# Mutating a helical minibinder against a DUF4097 domain

A methionine juts from a loop of the target, a DUF4097 domain-containing protein from a Chloroflexota bacterium, offering a flexible, greasy side chain for a binder to grip. Beside it runs a row of loops rich in alanine and glycine, across which a 66-residue minibinder lays two helices. All structures and outcomes here are computed, not measured, so read each binding effect as a prediction.

Target: MKDARREILLKVSLGEITPEAAARQLDGIEPESAPEAVRTEVAPASDLLRVRIVTRMGSVTVVGDSSVREAIADGPHRAHREGETLVIEADDDSRAGFRFGGGRRHFEDEARRRLRVRMNPALALDSDVSAGSLRVEGVRGPIRAKTQAGSTRIAEFNGPLDLDVQAGSVNAWGRLTEGASHIRCQAGSVNINLQHGSSVRVRARTSMGRVNLPDGRSVGRGAHQETVIGDGRATLDIDSEMGSVNVIADS

Starting binder: SLSKEEKKELKKKFKKILKLIEKIKKKFVKFRGKTKSPEEAKKEFEKLMKDPLDNLVDAYDEAMKN

That methionine is target Met242, met by binder Phe14, Ile17, Leu56 and Tyr60. Target Met208 lies nearby, and target Met57 is at the far end of the site. Each mutant is compared with the parent, the best design up to that point. Mutations always refer to the binder.

## K27L/R32E

The predicted effect of K27L/R32E is negative. In the parent's first helix, Lys27 grazes target Met57, while Arg32 rests against it, close to the like charge of target Arg113. Glutamate might seem a remedy for that repulsion, but the mutant cannot be placed reliably on the target, and neither mutation can be blamed alone. Both are dropped.

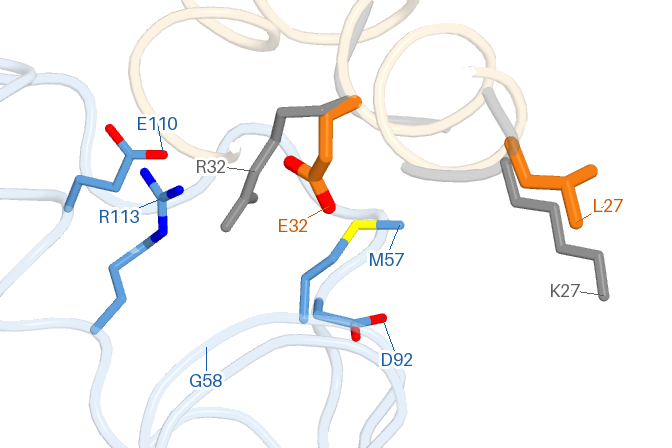
K27L/R32E laid onto the parent's pose near target Met57 and Arg113, with old side chains gray, new ones orange and target residues blue. Throughout, dashed lines are the polar contacts of just the one model drawn; the discussion ignores those that don't recur across predictions.

## K13R/L56Y/A59G/E62K

K13R/L56Y/A59G/E62K ranks lower than the parent and yields no trustworthy binding mode. Binder Lys13 normally hydrogen-bonds to target Ser207 and forms a salt bridge with Glu241. On the second helix, Leu56 sits against target Ala187 and Met242, Ala59 brushes Met208 and Gly243, and Glu62 brushes Arg210. Tyrosine may crowd the site, glycine may loosen the helix, and Lys62 may repel Arg210, but these possibilities cannot be separated.

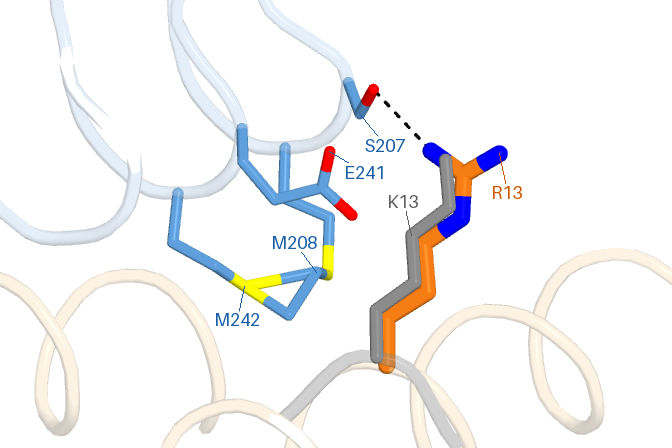
K13R beside target Ser207, Met208, Glu241 and Met242.

## T35Y

Predicted binding is essentially unchanged by T35Y. At the end of the first helix, Thr35 leans on target Arg95, whereas tyrosine only skims Asp92, Asp93 and Ser94. The larger ring apparently finds no pocket to fill, and threonine stays.

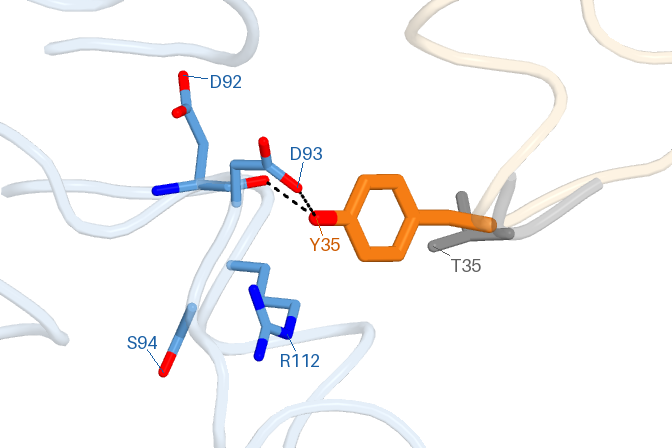
T35Y near target Asp92, Asp93 and Ser94, with the parent laid onto the mutant's pose.

## F31Y/K34P

F31Y/K34P ranks about level with the parent. Phe31 lies against target Met57; Tyr31 makes lighter contact with Arg56, Met57 and Arg113. Lys34 has no consistent partner, and Pro34 just reaches target Arg95 and Asp109.

Binder Arg32 gains a backbone hydrogen bond to target Arg113 and escapes its charge, and Thr35 meets Asp109. However, binder Leu48 loses target Gly132 and Met49 loses Ala149. The gains and losses may cancel, and the pair is not kept.

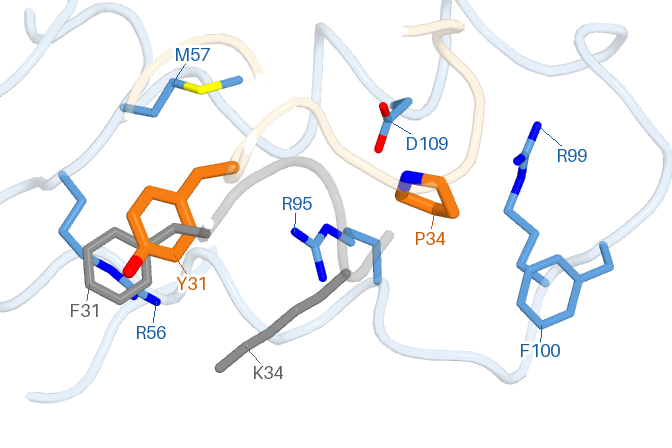
F31Y/K34P with target Arg56, Met57, Arg95 and Asp109.

## L48H

The calculation disfavors L48H. Leu48, on the second helix, covers target Ala131, Gly132 and Gly150, and with histidine there the binder's placement becomes uncertain. These small residues probably form a surface that suits an aliphatic side chain better than a rigid, polar ring.

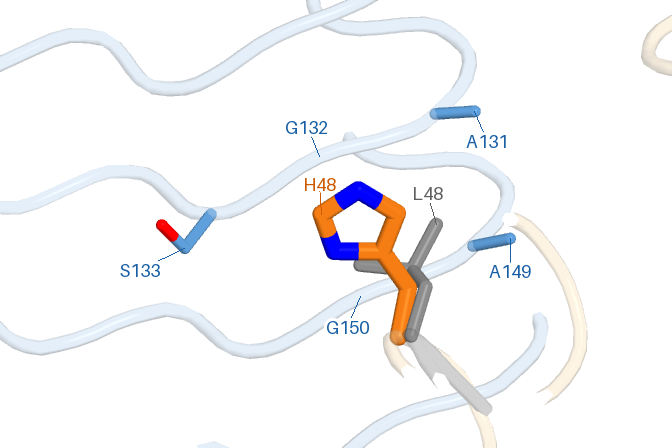
L48H laid onto the parent's pose by target Ala131, Gly132 and Gly150.

## L48N/A59M

Predicted binding is reduced for L48N/A59M, again without a dependable model of the complex. Asparagine puts a polar amide where leucine covered the target's alanine and glycines, while methionine adds bulk where Ala59 lightly meets target Met208 and Gly243. The result fits a nonpolar preference at position 48, though A59M could also be responsible.

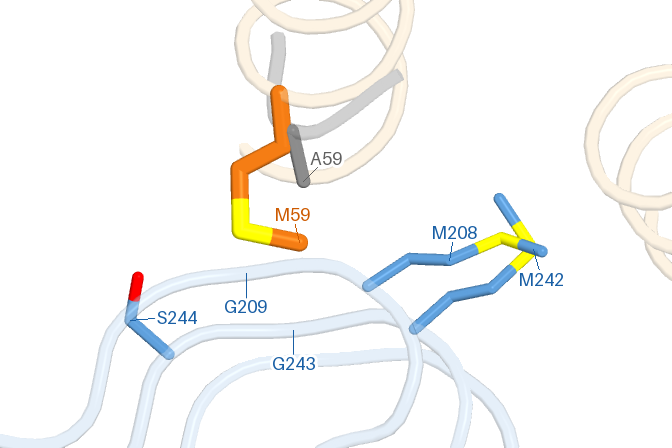
A59M near target Met208, Gly209, Met242 and Gly243.

## K13W

On its own, K13W has a negative predicted effect, and no convincing pose emerges. Tryptophan cannot reproduce lysine's salt bridge to target Glu241 and is poorly shaped to take over its hydrogen bond to Ser207. This spot appears to favor a slender, charged side chain, and Lys13 remains.

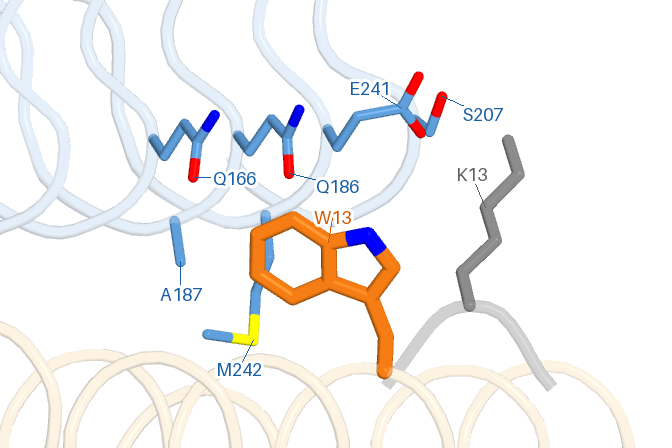
K13W among target Gln186, Ser207, Glu241 and Met242.

## F28Y

F28Y leaves predicted binding about the same. Either ring, on the first helix, contacts target Met57 and Ala131, so the added hydroxyl seems easily accommodated. Binder Arg32 picks up a salt bridge with target Asp109, but this brings no clear advantage, and the starting design is still the parent.

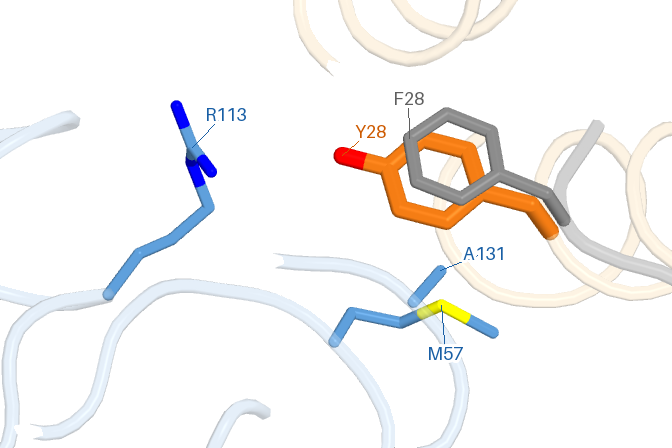
F28Y with target Met57, Arg113 and Ala131.

## F45L/L48I/P52A/N55S

Predicted binding is improved by F45L/L48I/P52A/N55S, all on the second helix. Phe45 sat against target Ala149, while Leu45 only grazes Ala131 and Ala149. Ile48 keeps target Ala131 but gives up Gly132 and Gly150. Ala52 adds Ala167 to proline's contact with Gly168, and Ser55 settles on Gly188, where asparagine merely brushed Ser169 and Ser189.

On the first helix, Ile17 and Leu20 now reach target Gln186, while Ile21 leaves Ala167. Smaller side chains may let the binder sit closer to these flat loops, and removing proline may regularize the helix. No single mutation can be credited, and all four enter the new parent.

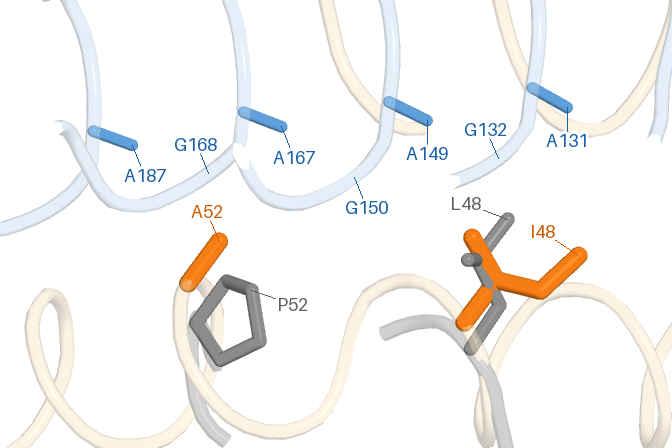
L48I/P52A facing target Ala131, Ala149, Ala167 and Gly168.

## Y60L

Y60L is disfavored by the calculation. Tyr60, late in the second helix, spans target Met208 and Met242, but leucine holds no lasting contact. Binder Ile17 also loses target Gln186, and Ala52 loses Gly168. Aromatic rings pair well with methionine, and leucine is probably too short to substitute, so tyrosine is retained.

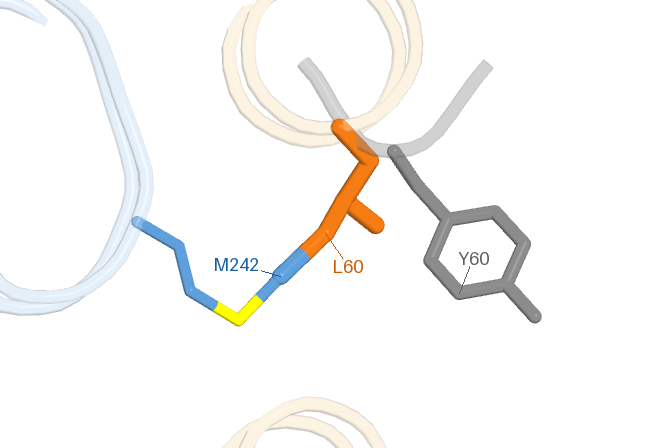
Y60L next to target Met242, with the parent laid onto the mutant's pose.

## F28Y on the current parent

This time F28Y ranks higher, and it is carried forward. Tyr28 keeps phenylalanine's contact with target Ala131 but leaves Met57, while distant binder Ala59 closes onto target Met242. The local contacts do not explain the gain, which may reflect a small shift of the whole binder. A mutation that is neutral in one background can evidently be favored in another.

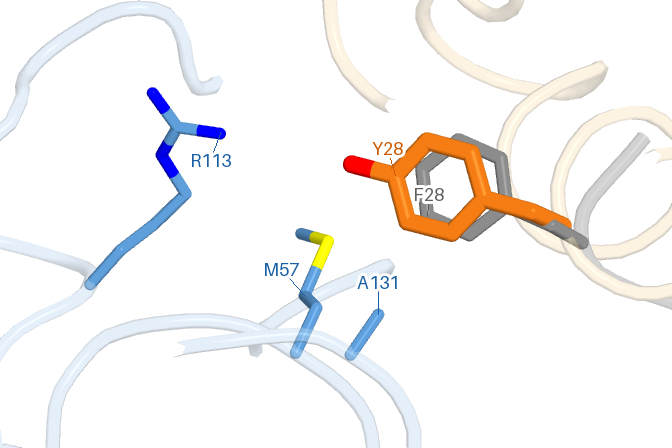
F28Y near target Met57, Arg113 and Ala131.

## L10K/K36I

L10K/K36I has a positive predicted effect and becomes the parent. Early in the first helix, Leu10 lies against target Met208. Lys10 preserves that contact, presumably through its hydrocarbon stem, and adds a hydrogen bond to the backbone of Ser207. Loop position 36 has no regular target contact as lysine or isoleucine.

The gain comes even though binder Ala52 loses target Gly168 and Tyr60 loses Met208. Lys10 is the likelier cause, but it is never tested alone.

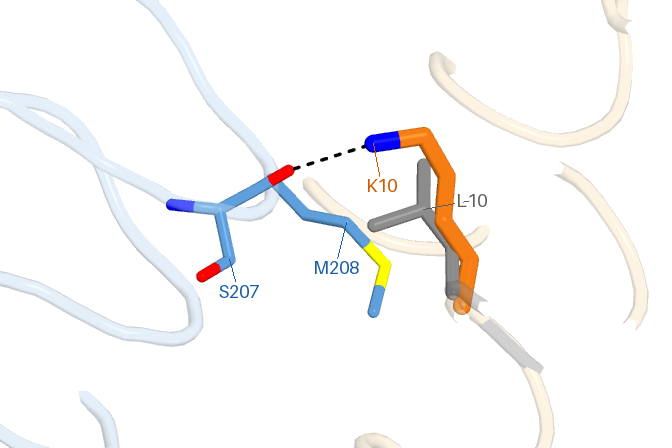
L10K against target Ser207 and Met208.

## F31Y/K65A

With F31Y/K65A, predicted binding is effectively unchanged. Phe31 now touches target Arg56, Met57 and Asp93; tyrosine keeps the first two and lets go of Asp93. Position 65 stays clear of the target with either side chain, and binder Ile24 firms up against target Gln148. The extra hydroxyl again shows no evident benefit, and the parent stands.

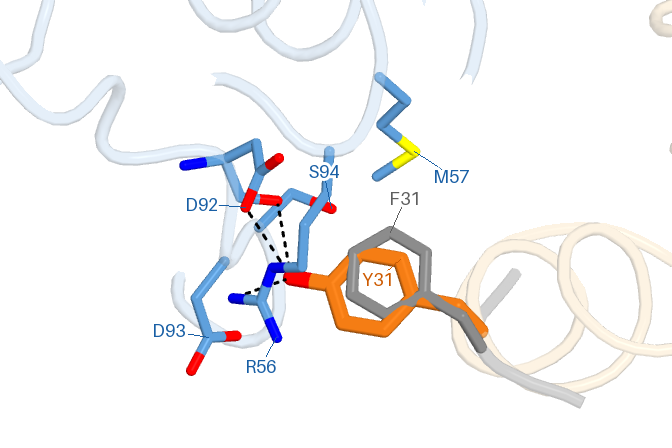
F31Y alongside target Arg56, Met57 and Asp93.

## I24Q

I24Q ranks below the parent. Midway along the first helix, Ile24 loosely touches target Gln148, Ala149, Gln166 and Ala167. Glutamine forms hydrogen bonds to the Gln148 backbone and to Gln166, while binder Ile17 loses target Gln186. New hydrogen bonds do not guarantee a gain: they may fail to repay the cost of stripping water from an amide, or isoleucine may support the binder's own fold.

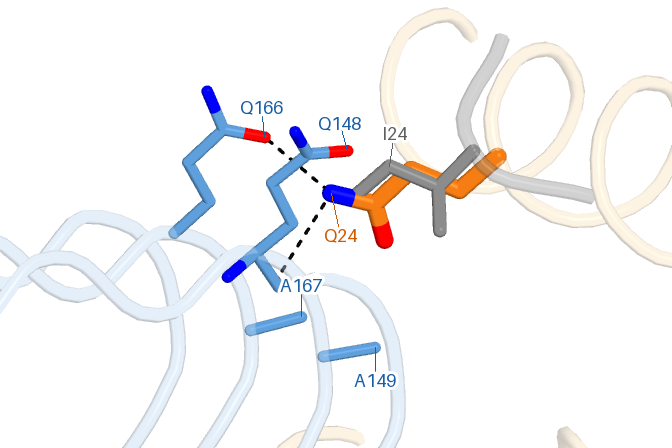
I24Q among target Gln148, Ala149, Gln166 and Ala167.

## I24Q/K34P

Predicted binding also falls with I24Q/K34P. Gln24 makes the same hydrogen bonds to target Gln148 and Gln166, and neither Lys34 nor Pro34 engages the target consistently. Since I24Q is disfavored alone, it is the probable cause here too, and neither mutation is kept.

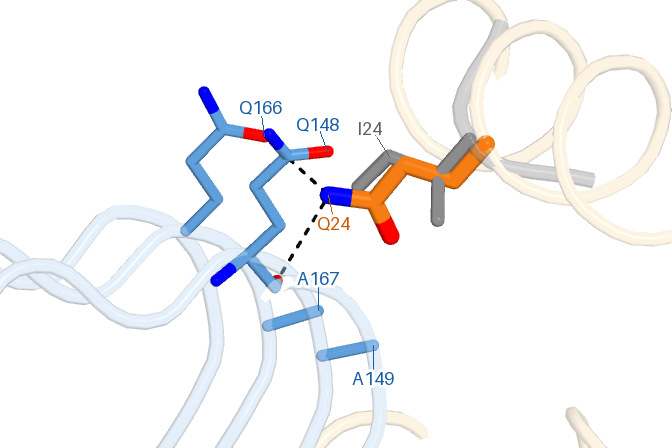
I24Q from the double mutant, with target Gln148, Ala149, Gln166 and Ala167.

## The resulting design

The best design overall carries L10K/F28Y/K36I/F45L/L48I/P52A/N55S. It ranks far higher than the start, and its interface is predicted with confidence.

Final binder: SLSKEEKKEKKKKFKKILKLIEKIKKKYVKFRGKTISPEEAKKELEKIMKDALDSLVDAYDEAMKN

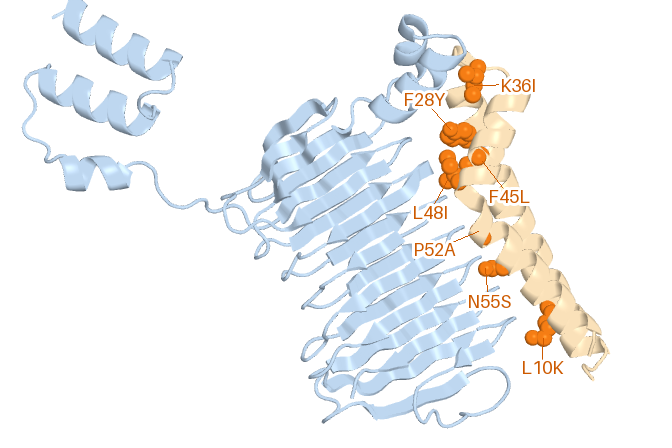
The final complex, with the target pale blue, the binder pale orange and side chains that differ from the start as orange spheres.

## What this target wants

The predictions favor a nonpolar cluster around target Met242, built from binder Phe14, Ile17, Leu56, Ala59 and the aromatic Tyr60, with Ala59 and Ala63 against Met208. Alongside it, they favor lysines at 10 and 13, which bond to target Ser207 and, for Lys13, Glu241.

Across the alanine and glycine loops, the preferred combination is nonpolar Ile48 and Met49 with small Ala52 and Ser55. At the far end, aromatic rings suit the site: Tyr28 on target Ala131, and Phe31 on Arg56 and Met57. Modeled salt bridges line the rim, pairing binder Glu6, Glu44 and Glu62 with target Arg221, Arg113 and Arg210, and binder Arg32 with Asp109, though their individual worth is untested.

The calculations argue against tryptophan at 13, glutamine at 24, polar side chains at 48, and trading the ring at 60 for leucine.